# Side-chain requirements of a minibinder against a DUF5348 protein

## The starting design and its footprint

The starting design is a 67-residue minibinder that lays two helices across its target, a DUF5348 domain-containing protein from Bacillaceae.

Target sequence: MGKLTINEATEEMQKLNNEIKRLLKSFGGYEGEQLAYNPDNLDDDFIRSQYLSILYKLNDIQRRIEYLSMPVTEQGIIKHNSLGRYELPSGFYFTSGSVCEILKEDHDDKYWVYTSIEHNGEDYYATALGKNVSIDGKTVRIRYKYA

Starting binder sequence: NKALIAEIGNLKDQIHYTYKYIKALLNGEVGGMTEKERRKEVDILIEVAKALKVRLQEVIDEYAANQ

Predicted structure:
């Protein structure tokens, strides 16, 4: 059994992504708008709850595959802005749940890490670096089209 | 308009944390609730998230119209 190349693995991820999109559409999104069930039936109620949990997880997977399928569109040093958010030099700013790649330093090495940006009640942080590490002045790149 | 940009960001944050809380409820990670209360709360929060998305689009459209 031979190893997959990166290009072959990317093709397989795109196939999975397409199937996830199709499934999400048939359920009416990860909120399950198109799922008919009887809320007074204990089995229906249980299964619906499980499928919603699964759909949310599939949505997270689909978003990561979609993100990785795009080229890097900006790399720069993020800085705290006057609205209390972090932004790239272009003015692109992050909200809670935004995903990006942040350059993490680990002793003598630097490497890109996929992360989300979250808020801890006082400031935004990158989940990959932890709540106690300021992201002000960190090098970040995104794979989003500009508006 | 700086106020519209701030509102867009705040709505995006609110939507994110609404879904995060829905996921925690679905995964049994929120204590202090009966099963009936938890399931009712999920349904309520789904409607809240939908309303926030509608509002977000309205604010985005308003911002675009002012450019």
């Amino acid at each position: 059994m031979g190893k997959l190349t990166i290009n072959e693995a990317t093709e397989e991820m795109q196939k999975l992504n397409n199937e996830i999109k199709r499934l999400l559409k048939s359920f009416g999104g990860y909120e399950g708008e198109q799922l008919a069930y009887n809320p007074d039936n204990l089995d229906d109620d249980f299964i619906r709850s499980q499928y919603l949990s699964i759909l949310y997880k599939l949505n997270d997977i689909q978003r990561r595959i979609e993100y990785l399928s795009m080229p890097v569109t900006e790399q720069g040093i993020i800085k705290h802005n006057s609205l209390g958010r972090y932004e790239l030099p272009s003015g692109f700013y992050f909200t809670s749940g935004s995903v990006c790649e942040i350059l993490k330093e680990d002793h003598d090495d630097k490497y890109w890490v996929y992360t989300s940006i979250e808020h801890n009640g006082e400031d935004y942080y990158a989940t990959a670096l932890g709540k106690n590490v300021s992201i002000d002045g960190k090098t970040v790149r995104i794979r989003y089209k500009y508006a | 308009n700086k106020a519209l940009i701030a509102e867009i960001g705040n709505l995006k944050d609110q939507i994110h944390y609404t879904y995060k809380y829905i996921k925690a409820l679905l995964n049994g990670e929120v204590g202090g609730m009966t099963e009936k209360e938890r399931r009712k709360e999920v349904d309520i929060l789904i409607e809240v998230a939908k309303a926030l998305k509608v509002r977000l689009q309205e604010v985005i459209d308003e911002y675009a119209a002012n450019q």

All structures and binding outcomes described here come from computation, and none has been measured.

The early turns of binder helix 1 cross the target's loops and strands, where binder Asp13 forms a salt bridge with target Arg85 and hydrogen-bonds to Ser96 and Tyr124. Further along, binder Tyr19, Ile22, Lys23 and Leu26 gather around Tyr56 on a target helix. Helix 2 contributes mainly charged side chains, which meet target Glu31, Glu33, Asp45 and Arg48. Each round modifies the best design so far, called the parent.

## Helix 1 and its flanking contacts

In round 1, the Tyr17→Asp variant ranks about level with the parent for predicted binding and is not retained. The binder's tyrosine lies against target Ser96 and hydrogen-bonds to Ser96, Glu118 and the backbone of His119. Aspartate gives up these contacts and places a negative charge near Glu118. That this costs so little suggests the tyrosine contributes less than its contacts imply.

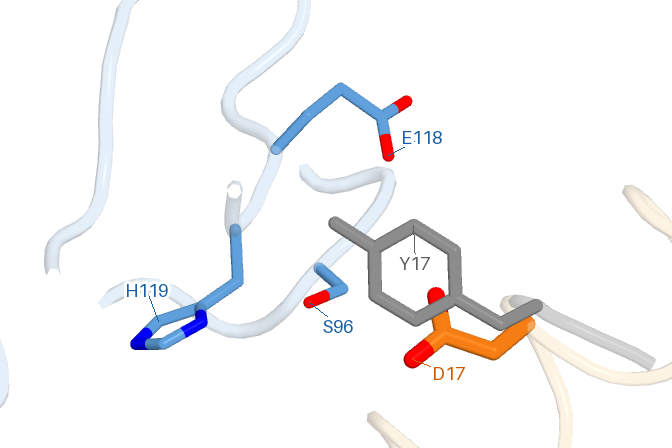
Tyr17→Asp beside target Ser96, Glu118 and His119, with the old side chain in gray, the new one in orange and target residues in blue. Throughout, dashed lines are the polar contacts of just the one model drawn; the text goes by what most predictions agree on, which may be fewer bonds.

Round 2 introduces Ala6→Leu + Asp13→His + Leu26→Ile, and predicted affinity is severely compromised, so the parent stands. In the parent, Ala6 touches target Leu83, Asp13 sits in its polar network, and Leu26 rests on target Leu52, Ser53 and Tyr56. The variant cannot be placed reliably on the target, leaving its contacts unknown. Losing the carboxylate that pairs with Arg85 is a plausible cause, but the substitutions cannot be separated here.

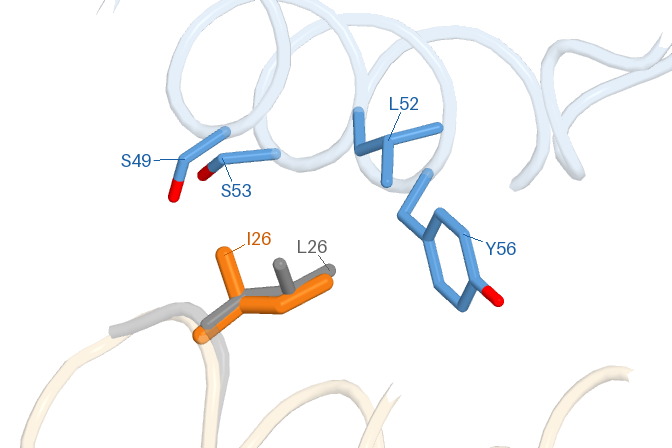
Leu26→Ile with target Ser49, Leu52, Ser53 and Tyr56.

Round 3 sets Lys23→Met against the parent, and its computed binding is superior, making it the new parent. The lysine lies along target Tyr56 and forms a salt bridge with Asp60. Methionine, flexible but uncharged, keeps the Tyr56 contact and reaches Ser53, while binder Ile22 and Leu26 lose touch with Tyr56 in this model. The salt bridge appears dispensable in this setting, although the contacts do not readily explain the gain.

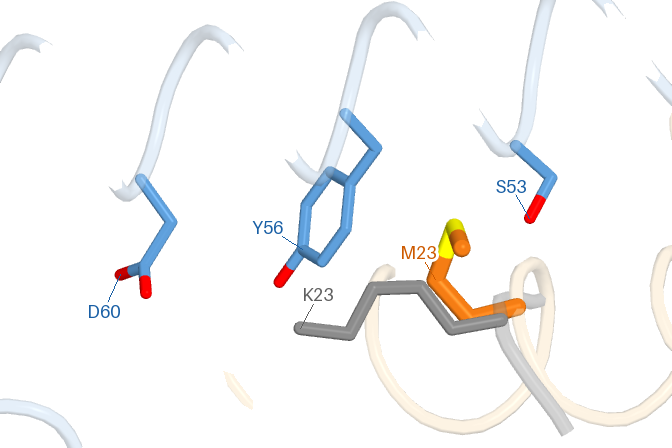
Lys23→Met with target Ser53, Tyr56 and Asp60.

Following Lys2→Leu + Lys12→Leu + Lys53→Glu in round 4, the complex is predicted to be far less stable, and the variant is discarded. In the parent, these lysines respectively hydrogen-bond to target Ser82, lean on Thr95 and pair with Glu31. No dependable bound arrangement emerges for the variant. A glutamate at binder position 53 could repel target Glu31, though the two leucines may share responsibility.

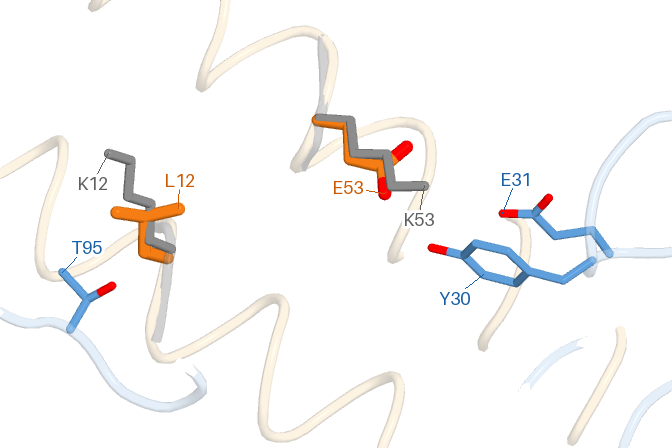
Lys12→Leu and Lys53→Glu with target Tyr30, Glu31 and Thr95, the variant overlaid on the earlier design's pose.

## Along helix 2

In round 5, the Ala49→Lys substitution enhances predicted affinity and is carried forward. Alanine makes no lasting contact with the target, whereas lysine is long enough to hydrogen-bond to target Tyr30 and form a salt bridge with Glu31. Binder Tyr19 also exchanges partners, leaving Glu31 to hydrogen-bond with target Asn59, Asp60 and the backbone of Tyr56, while binder Tyr17 loses its bond to Glu118. The benefit probably reflects both the added charge pair and the new arrangement around Tyr19.

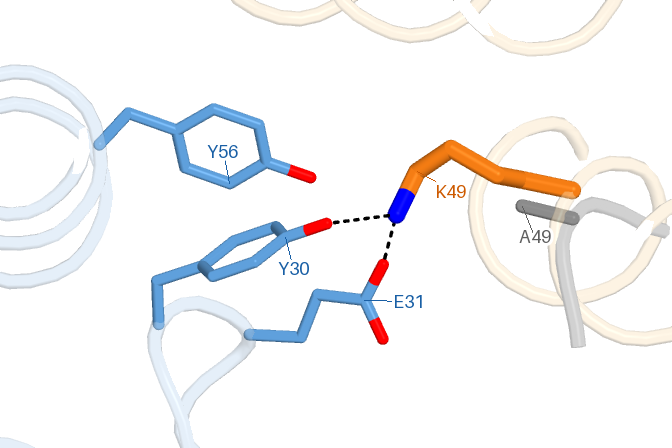
Ala49→Lys with target Tyr30, Glu31 and Tyr56.

The Ala64→Lys change of round 6 seems to do nothing for modelled binding and is not kept. This position lies near the binder's C-terminus, where neither side chain engages the target. An added positive charge presumably needs a partner within reach to be useful.

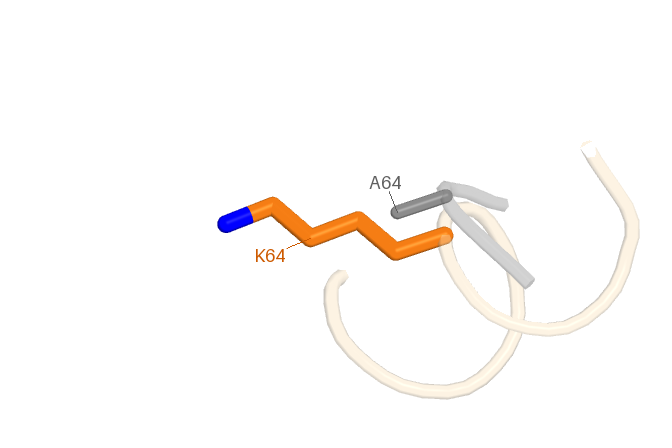
Ala64→Lys, with no target residue near enough to be drawn.

In round 7, the Asn66→Gln variant ranks about equally with the parent in computed binding, and the parent is unchanged. The substitution lengthens an amide side chain by one methylene group, and both forms remain clear of the target.

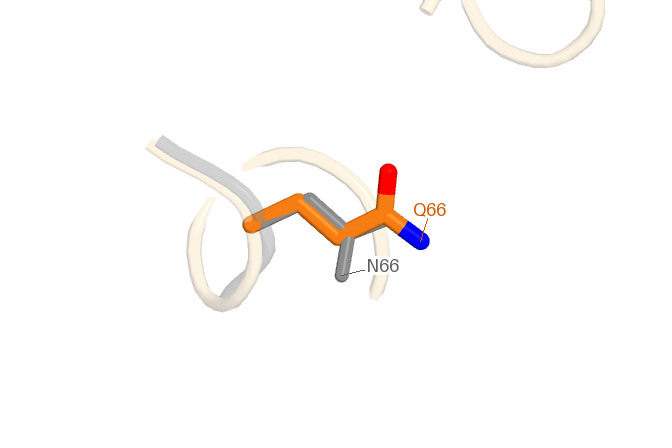
Asn66→Gln, with no target residue in range of the close-up.

Round 8 introduces Arg39→Gln, which leaves predicted affinity essentially conserved and is not adopted. The binder's arginine lies against target Asp45 and forms a salt bridge with it. The shorter, neutral glutamine only grazes Asp45, Arg48 and Ser49. This charge pair may be worth little because water competes effectively for charged groups at the edge of an interface.

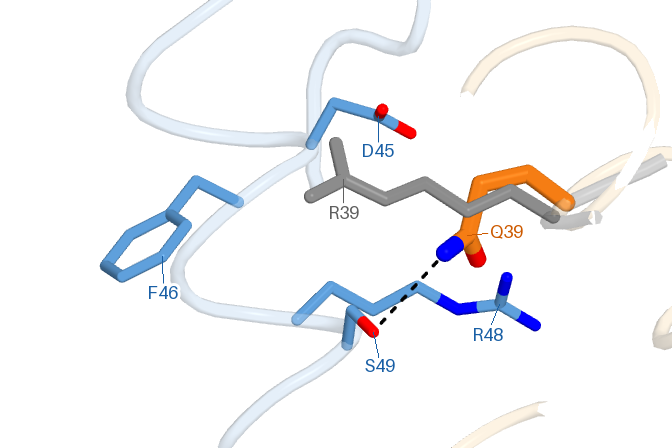
Arg39→Gln with target Asp45, Phe46, Arg48 and Ser49.

## The surface around target Tyr56

Round 9 compares Ile5→Phe + Tyr19→Ile + Ile22→Glu with the parent, and predicted binding is far inferior, so the variant is dropped. Phe5 keeps the isoleucine's contact with target Tyr93 and adds Leu83. Ile19 still touches target Tyr56, but loses the tyrosine's contact with Tyr30 and all its hydrogen bonds. Glu22 replaces nonpolar packing against Tyr56 with a negative charge near target Glu31.

Binder Met23 and Leu26 also lose some packing, and new contacts from binder Tyr17 and Lys20 to target Glu118 do not make up the deficit. Disruption around Tyr56 is the likeliest explanation, although no single substitution can be blamed.

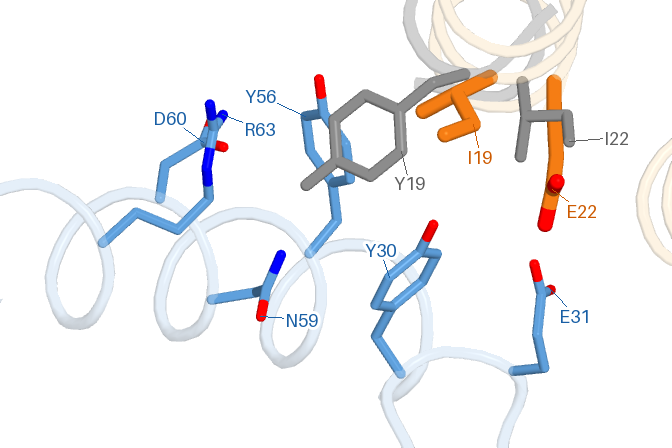
Tyr19→Ile and Ile22→Glu with target Tyr30, Glu31, Tyr56, Asn59, Asp60 and Arg63.

Following Met23→Lys + Glu47→Lys + Asn66→Gln in round 10, the modelled complex is more stable, and all three substitutions pass into the new parent. Methionine at this stage touches target Tyr56 and Asp60. The restored lysine keeps the former contact and turns the latter into a salt bridge, while binder Lys20 regains its pairing with target Glu118. Positions 47 and 66 hold no persistent target contact before or after.

Removing Glu47, which lay near target Glu33 in the starting design, may ease longer-range repulsion. However, only Asn66→Gln has been tested alone on this parent, without apparent effect. Since methionine was favored in round 3, the result does not establish that lysine is the better residue at position 23.

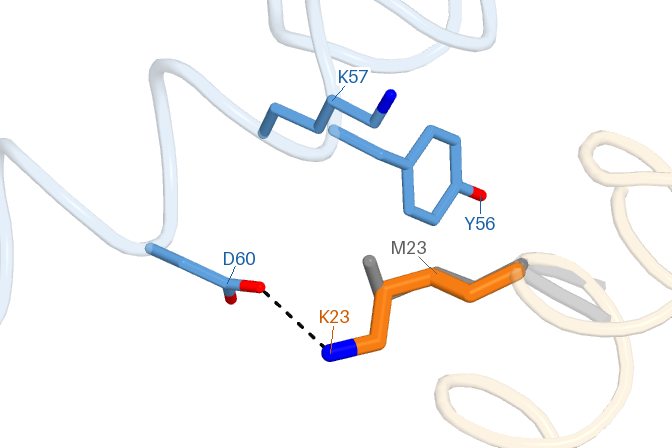
Met23→Lys with target Tyr56, Lys57 and Asp60.

In round 11, the Leu26→Ile substitution reduces predicted affinity and is rejected. Both isomers contact target Leu52, Ser53 and Tyr56, and the only contact lost is between binder Arg39 and target Ser49. Isoleucine branches closer to the backbone, so it may fit this patch less snugly and sit less comfortably in the helix. The same substitution may therefore have contributed to the decline in round 2.

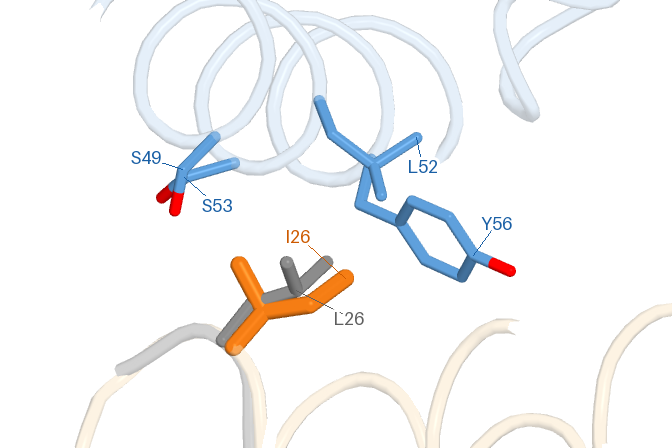
Leu26→Ile, now on its own, with target Ser49, Leu52, Ser53 and Tyr56.

The His16→Ile + Leu26→Met + Val42→Pro combination of round 12 seems to hurt modelled binding badly and is set aside. His16 fits against target Ser96, Gly97 and Glu118 and hydrogen-bonds to the last, whereas isoleucine retains only the Ser96 contact. Met26 keeps the leucine's partners, Pro42 loses the valine's slight contact with target Leu52, and binder Arg39 again leaves Ser49. Proline lacks the backbone NH needed for helical hydrogen bonding, so distortion of helix 2 is as plausible a cause as the loss of the histidine.

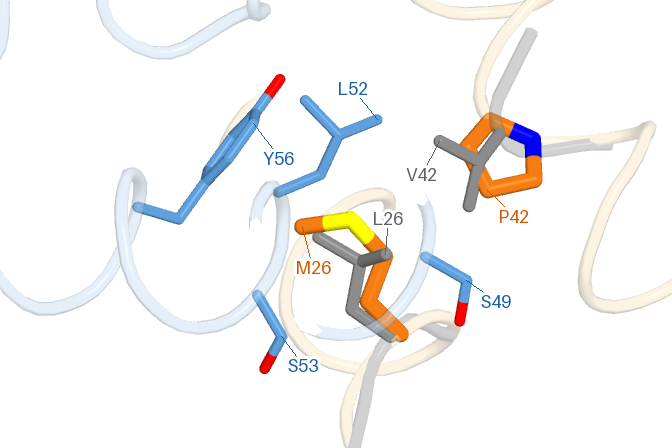
Leu26→Met and Val42→Pro with target Ser49, Leu52, Ser53 and Tyr56.

## The target's Tyr30 loop and Asp45

In round 13, the Lys53→Arg variant ranks alongside the parent for predicted binding and does not replace it. Binder Lys53, originally paired with target Glu31, now hydrogen-bonds to Tyr30. Arginine preserves both that bond and the positive charge, which is consistent with the unchanged outcome.

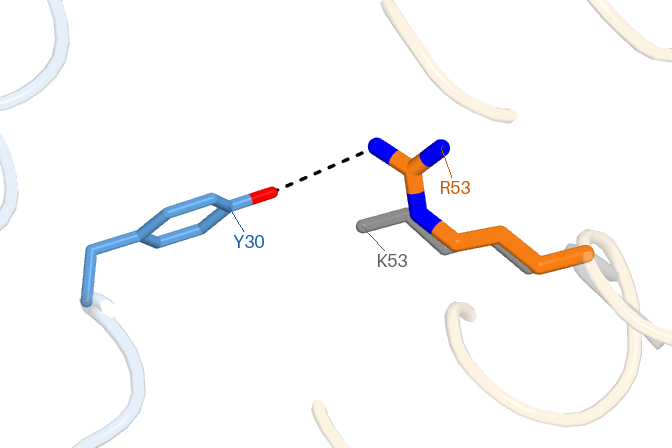
Lys53→Arg with target Tyr30.

Introduced in round 14, Lys36→Tyr gives a computed affinity close to the parent's and is not kept. The binder's lysine forms a salt bridge with target Asp45, and tyrosine offers no stable contact in exchange. As in round 8, removing one charged partner of Asp45 appears to cost little.

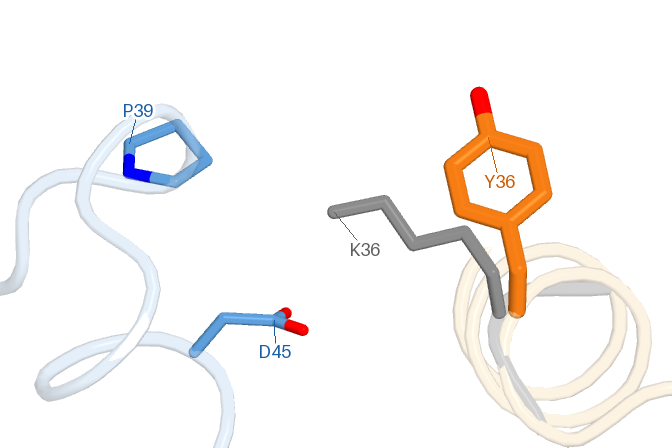
Lys36→Tyr with target Pro39 and Asp45.

Round 15 sets Lys53→Met against the parent, and their predicted binding is practically indistinguishable, so lysine remains. Methionine loses the hydrogen bond to target Tyr30 and no longer engages the target. Neither that bond nor the charge seems necessary here, perhaps because binder Lys49 already serves both Tyr30 and Glu31.

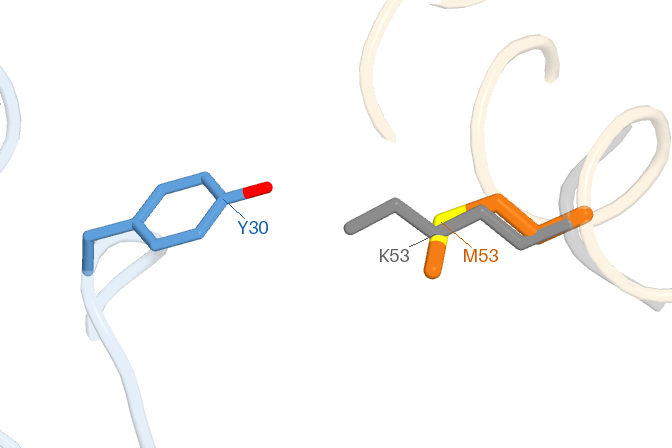
Lys53→Met with target Tyr30.

Following Ala6→Asn + Ile22→Met + Ile46→Val in round 16, the complex is predicted to be less stable, and the parent is retained. Where alanine only brushes target Leu83 and Arg85, Asn6 rests against the former and hydrogen-bonds to the latter. Met22 keeps the contact with target Tyr56 and adds Glu31, which the smaller Val46 also still touches. The contacts do not account for the decline. Poorer packing between the binder's helices, or the low helix propensity of asparagine and valine, may be responsible.

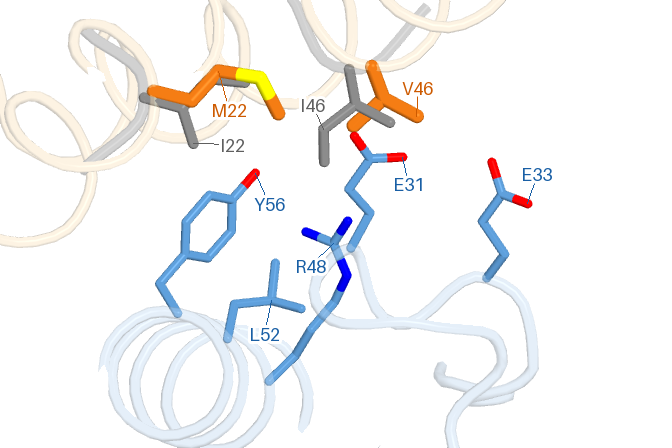
Ile46→Val and Ile22→Met with target Glu31, Glu33, Arg48, Leu52 and Tyr56.

## The resulting complex and the target's preferences

The best design overall comes from round 10. It differs from the start by Glu47→Lys + Ala49→Lys + Asn66→Gln, with position 23 returned to lysine. Its predicted binding is far better than that of the starting design, and its interface is modelled with confidence.

Final binder sequence: NKALIAEIGNLKDQIHYTYKYIKALLNGEVGGMTEKERRKEVDILIKVKKALKVRLQEVIDEYAAQQ

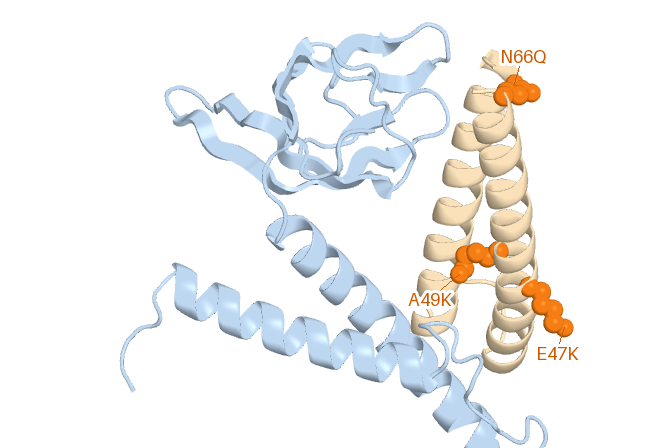
The whole final complex, with the target in pale blue, the binder in pale orange and side chains that differ from the start as orange spheres.

The predictions favor a binder that covers target Tyr56 with well-fitted side chains and presents positive charge to the acidic loop bearing Glu31 and Glu33. Single substitutions give the clearest evidence: binder position 49 benefits from a lysine that reaches Tyr30 and Glu31, and position 26 prefers leucine to isoleucine. Position 23 accommodates a long side chain, either lysine or methionine, alongside Tyr56.

The models also support keeping an acidic Asp13 opposite target Arg85, a polar His16 beside Glu118, a hydrogen-bonding aromatic Tyr19 and a nonpolar Ile22, although these were altered only in combinations. Binder positions 17, 36, 39, 53, 64 and 66 tolerate the single substitutions tried. On the same indirect evidence from combinations, the predictions argue against acidic side chains facing target Glu31, proline within helix 2, and nonpolar replacements that strip the hydrogen bonds from binder positions 16 and 19.